Q: A tryptophan sits on a strand of this DUF4440 domain-containing protein, amid hydrophobic and charged neighbours. What does a nanobody need to bind there?

The target: MTSIIQNSSPVDVVKAFIACVRTKDVEHMRKMMHPKATACLIRENEPHFKPLAEAIDPLAKAEQELVEVSWDEVEHIDGEYATVWATWSMHWDGELHQLGSSSYSCWKSPLSGWIILTMSDVARPPNDTVRV

The starting nanobody: EVQLVESGGGVVQPGGSLRLSCAASGSIFNAKWLAWYRQAPGKQRELVALIISGEAPDSADSVKGRFTISRVNAKDTVYLQMNSLRPEDTALYYCYMFQVKGRRVSTYWGQGTLVTVSS

Predicted complex (target, then binder):
Amino acid sequence: MTSIIQNSSPVDVVKAFIACVRTKDVEHMRKMMHPKATACLIRENEPHFKPLAEAIDPLAKAEQELVEVSWDEVEHIDGEYATVWATWSMHWDGELHQLGSSSYSCWKSPLSGWIILTMSDVARPPNDTVRV
Amino acid sequence: EVQLVESGGGVVQPGGSLRLSCAASGSIFNAKWLAWYRQAPGKQRELVALIISGEAPDSADSVKGRFTISRVNAKDTVYLQMNSLRPEDTALYYCYMFQVKGRRVSTYWGQGTLVTVSS
């Protein structure tokens, strides 16, 4: 019983969505997003647009252990609309694979509570442990 | 640079308990997540339990209800309480820390402590 509670905040929904990467629970992820949700993934300095479902569906068959963890979340809410910013890391089989940032837009559905409408992100290799 | 040193491994009968410790040579306060991994002979290293900063501890499905990760920041130490041990839990157990300080990301692994579960 890991369903999103009707009164979860936008940031709680996004964090639960991210946590499903580790369990590879794509069915649950789909319940946390609009059926027409879209993704824009920035890779190699180029934006790639696709349905969010296409971005997540391969997780169910991935052989790697995947752990995505986020931090420094920022949430803004205006009525039935919200955005969530997060910084994140992705580990494959215990090894740091990518670092990045994501932006989510969310809508408060009358039936479901907060669900994801869009996601965009940028990802970079882990050797970007830049000294500031 | 932080060093992680595991201890508490050993030989135990099925159904027994062990508590593993992971002592850090520096502060674990800034860790974004801490974890225990294990590697059984002939298998890939796998996540056993993790604590993400600001969240409740969690364990992998294979050990859920039996293993619990915890942390004591004042001692810079991470623990794994292992109950109801089974022969399939036999493995080298590794402590892991993912740390973020400002814009810097660091990952640290311990050397491992051996747990053997046999009758």

A: All structures and binding effects here are computed predictions, with no experiments behind them. Numbering is sequential along each chain, without an antibody scheme. Each design edits the reference, the best nanobody so far.

Q: First comes L50V/I52R/D58L/R104Y. On the target, what do those old residues reach, and what happens?

A: Binder L50 grazes target R22 and V67, I52 meets target V69, D58 pairs with target R22, and R104 holds target R131 and V132. The set is predicted to weaken binding greatly. No reliable pose emerges; losing the R22 salt bridge may contribute, but no edit is isolated.

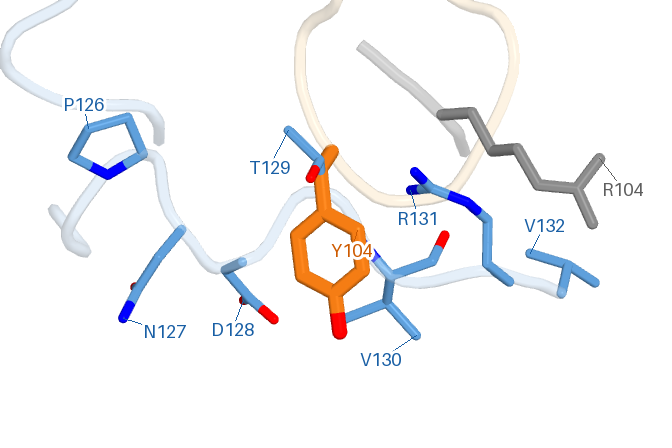
R104Y overlaid on the reference pose near target R131 and V132, with the old side chain gray, the new orange and target residues blue. Only one of the repeated predictions is pictured each time, with dashes for its possible hydrogen bonds; the text follows the consensus of the predictions, so the two can differ.

Q: Binder V100, in CDR3, rests against that tryptophan, target W71. What about V100R?

A: The calculation strongly disfavors it and cannot place the nanobody with confidence. A charge may suit this hydrophobic contact poorly.

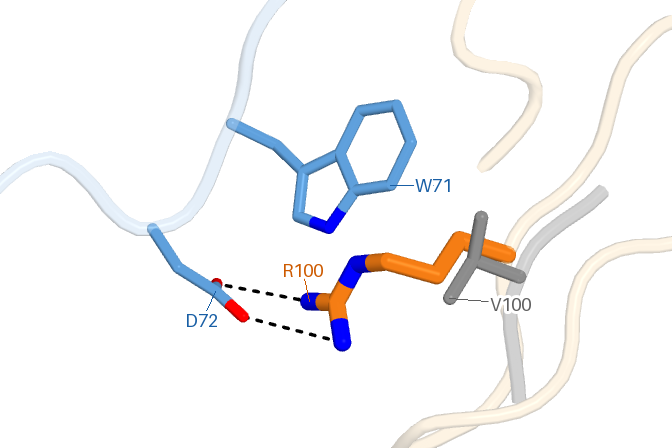
V100R beside target W71 and D72.

Q: And K32P/F98L? Both old residues touch target W71, and binder F98 also meets target S89, H91 and L96.

A: The pair is predicted to strengthen binding and becomes the reference. Both new residues contact target W71. The pose shifts, gaining hydrogen bonds to the backbone of target G94 and V132 while losing links to E65 and K15. Proline may stiffen CDR1, though the credit cannot be divided.

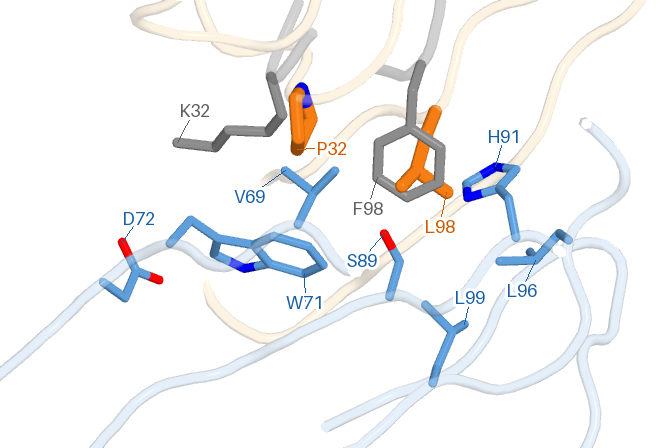
K32P and F98L with target W71, H91 and L96.

Q: Next is W33L/S53K/V100M/R104K. Binder W33 covers target V67, V69, H91 and G94, S53 has no lasting partner, V100 touches target W71, and R104 now meets target T129.

A: This is favored too, and all four edits carry forward. Binder K53 forms a salt bridge with target D72, and M100 spans target W71 and L99. Binder L33 only brushes target H91, and K104 makes no stable contact. The pose moves, restoring the links to target E65 and K15. The new charge pair and longer nonpolar side chain plausibly outweigh the lost packing.

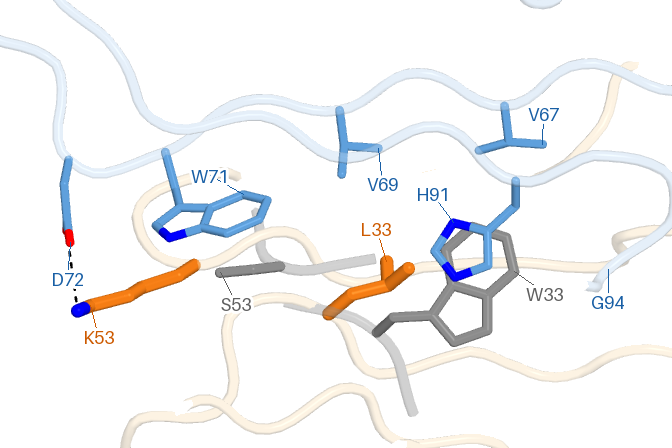
W33L and S53K with target V69, D72 and H91.

Q: What of P32G/L33M/I52V/R103T? The old residues contact target W71, H91 (lightly), V69 and R124, respectively.

A: Predicted binding weakens. Binder M33 reaches target V67 and V69, while V52 and T103 keep their partners, but G32 leaves target W71. In the shifted pose, salt bridges to target D72 and K15 give way to one with R22. Glycine's flexibility might unsettle CDR1.

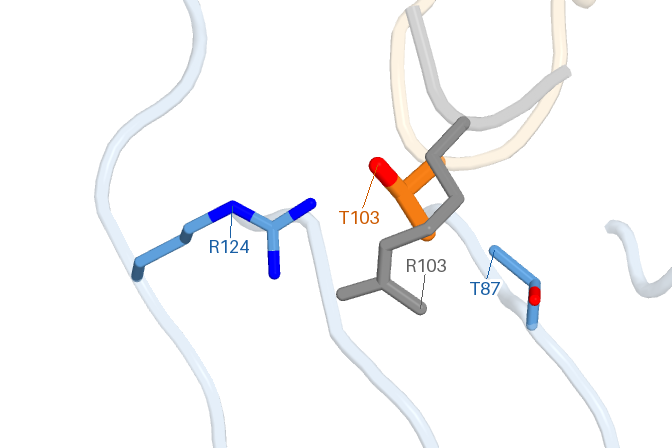
R103T near target T87 and R124, with the old binder overlaid on the new pose.

Q: Binder Y96 lies against target H91 and hydrogen-bonds to it. How does Y96F fare?

A: It is predicted to weaken binding sharply. The ring still meets target H91, but the hydrogen bond goes, along with some contacts to target L96, L99 and R124. Only a hydroxyl is removed, so that group probably anchors CDR3.

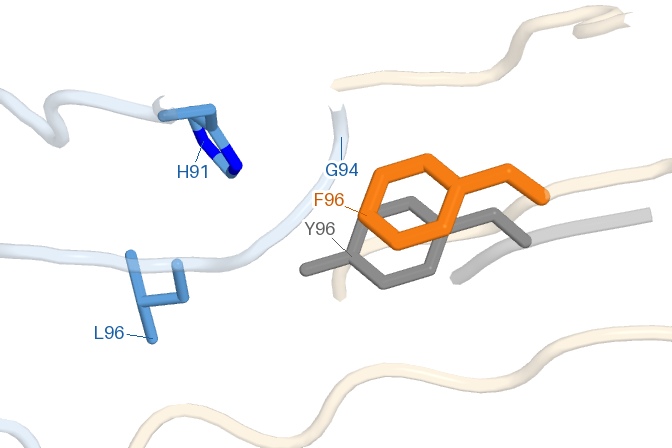
Y96F with target H91, G94 and L96.

Q: Then P32Y/L50A/S59K/V105L? Binder P32 meets target W71, L50 skims target R22 and V69, S59 lacks a regular partner, and V105 nestles among target L96, L99 and P126.

A: It is heavily disfavored, with no dependable pose to explain why. Crowding at binder position 32 or 105 is one guess.

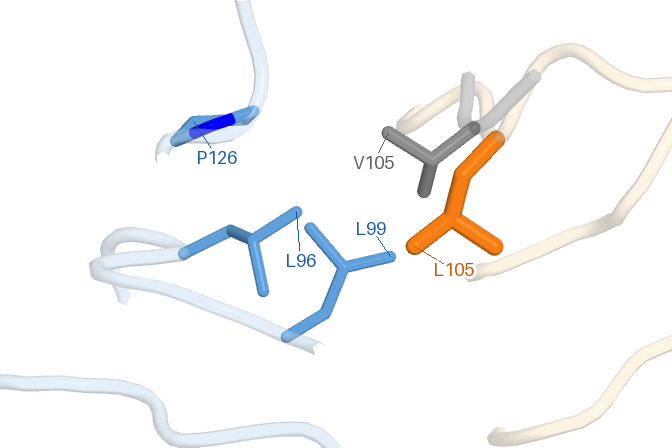
V105L overlaid on the reference pose, with target L96, L99 and P126.

Q: How about P32I/L33M/L34M/K53S? Binder P32 touches target W71, L33 brushes target H91, L34 has no persistent contact, and K53 pairs with target D72.

A: The calculation disfavors it. Binder I32 keeps target W71 and M33 reaches target V69, but M34 and S53 engage nothing, and CDR3 loses some packing against target L96 and L99. The missing D72 salt bridge is a plausible cost, though not isolated.

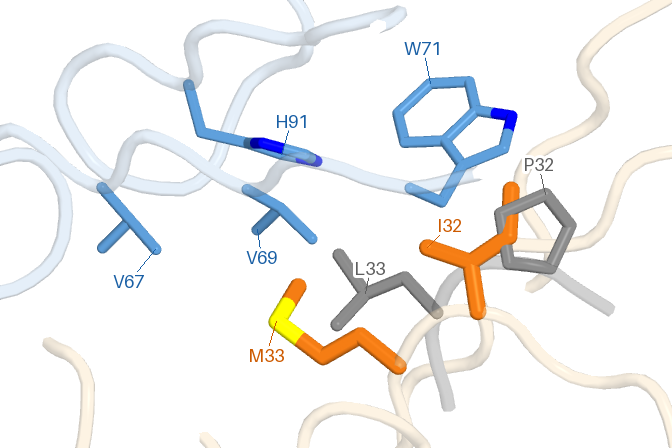
P32I and L33M with target V69, W71 and H91.

Q: And P32T/I52R/L98P/V105I? The first three old residues meet target W71, V69 and L96, and the last meets target L96, L99 and P126.

A: Binding is expected to weaken greatly, and no trustworthy arrangement appears. Proline could distort CDR3, or arginine could sit badly against nonpolar target V69.

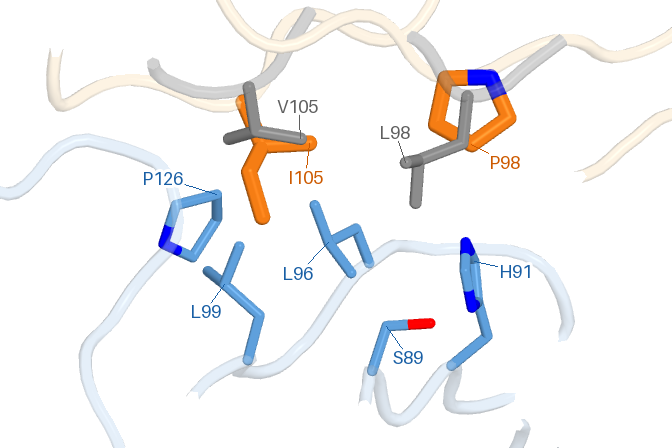
V105I and L98P overlaid on the reference pose, with target H91, L96, L99 and P126.

Q: Binder I52 leans on target V69. What does I52L do?

A: Predicted binding is about unchanged, so the reference stays. Leucine keeps that contact, and extra packing elsewhere against target R22 and W71 brings no clear benefit. The two isomers seem interchangeable here.

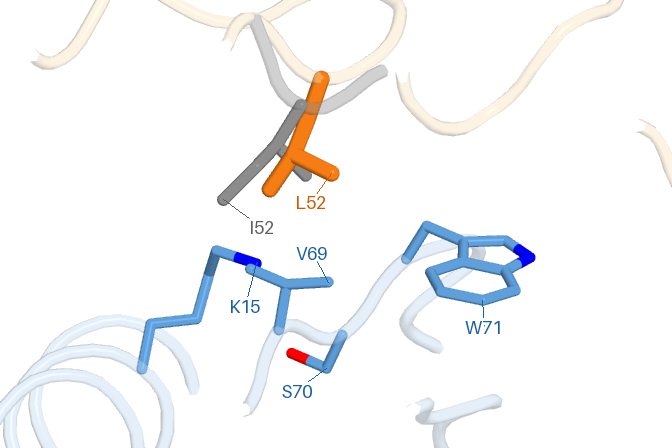
I52L with target K15, V69 and W71.

Q: And S59R, where the binder's serine has no consistent partner?

A: The calculation is essentially indifferent, and the edit is not kept. The arginine merely grazes target R22, probably too peripherally to matter.

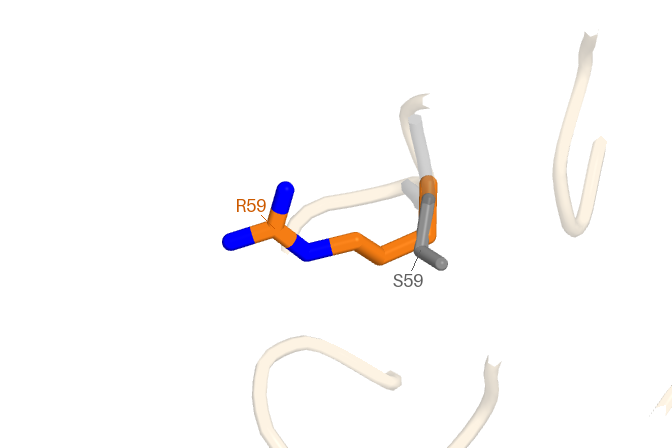
S59R, with no target residue near enough to draw.

Q: Binder L50 only skims target R22 and V69. What happens with L50W?

A: A large loss of binding is predicted. Tryptophan presses against target R22, whose salt bridge with binder D58 disappears, as does some CDR3 packing against target L96 and L99. The bulky ring likely displaces better interactions.

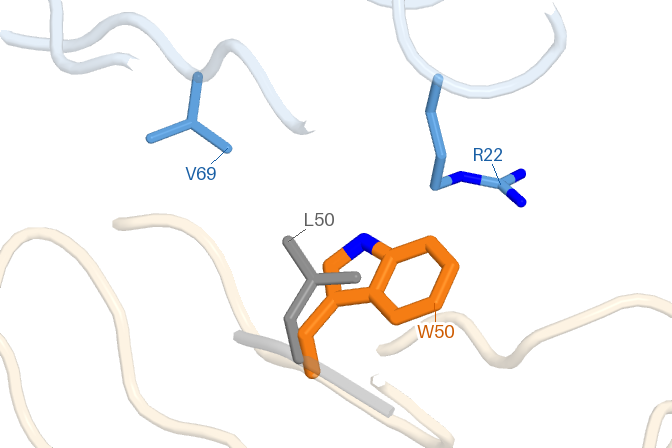
L50W with target R22 and V69.

Q: What about Y96Q, replacing the tyrosine that touches and hydrogen-bonds to target H91?

A: It is strongly disfavored. Glutamine bonds to the backbone of target G94 instead, the pose shifts, and the salt bridge to target D72 is lost. Taken with Y96F, this suggests the position needs both ring and hydroxyl.

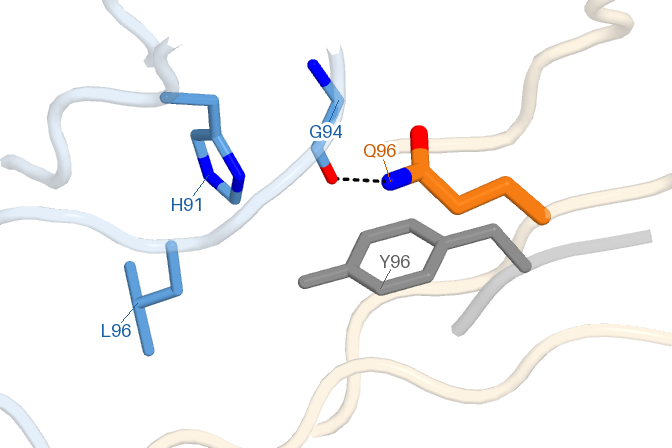
Y96Q with target H91, G94 and L96.

Q: And I52V alone, at the contact with target V69?

A: It is predicted to strengthen binding and becomes the reference. Valine keeps the contact, while binder E55 no longer sits close to the like-charged target E73. The smaller side chain may let CDR2 settle with less repulsion. This edit also appears in an earlier disfavored set, so a group can hide a useful member.

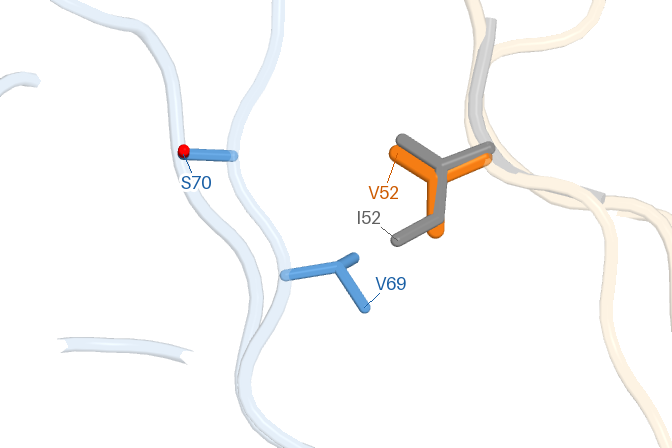
I52V with target V69 and S70.

Q: What about Y96W/R103P/S106F/Y108F? Binder Y96 bonds to target H91, R103 has a backbone hydrogen bond with target R124, S106 brushes target D128, and Y108 meets target V130.

A: Predicted binding falls steeply, and the placement is too uncertain to read contacts. Losing Y96 fits the single edits there, though the other edits may contribute.

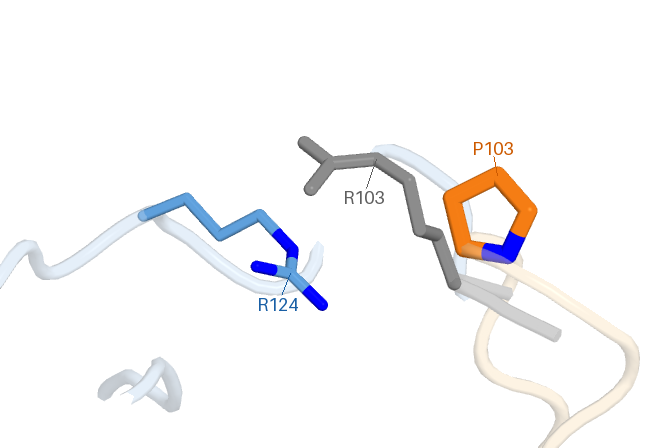
R103P beside target R124.

Q: Which design is best overall?

A: The one carrying K32P/W33L/I52V/S53K/F98L/V100M/R104K. It is strongly favored over the start, and its interface is confidently modelled.

Its sequence: EVQLVESGGGVVQPGGSLRLSCAASGSIFNAPLLAWYRQAPGKQRELVALIVKGEAPDSADSVKGRFTISRVNAKDTVYLQMNSLRPEDTALYYCYMLQMKGRKVSTYWGQGTLVTVSS

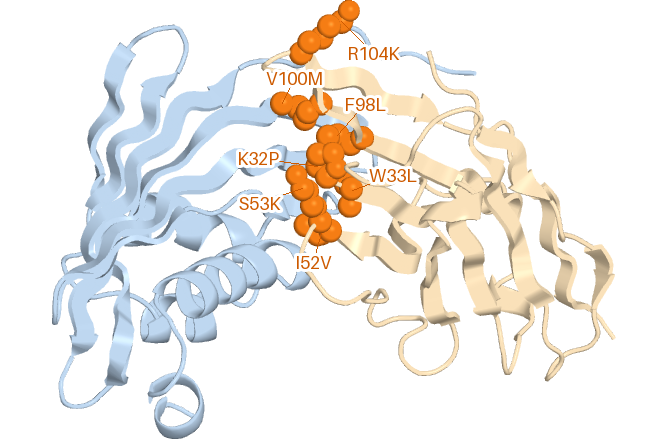
The final complex, with the target pale blue, the binder pale orange and side chains that differ from the start as orange spheres.

Q: So what does this target want from a binder?

A: The predictions favor tyrosine at binder position 96 for target H91, and a small hydrophobic valine at 52 for target V69; single edits support both. They also favor nonpolar binder residues, P32, L98, M100 and V105, over target W71, L96 and L99. Around these, binder K53, E55 and D58 pair with target D72, K15 and R22. Those preferences rest mainly on grouped edits and modelled contacts, so they are less certain. The clearest things to avoid in the binder are arginine at 100, tryptophan at 50, and losing either the ring or the hydroxyl of Y96.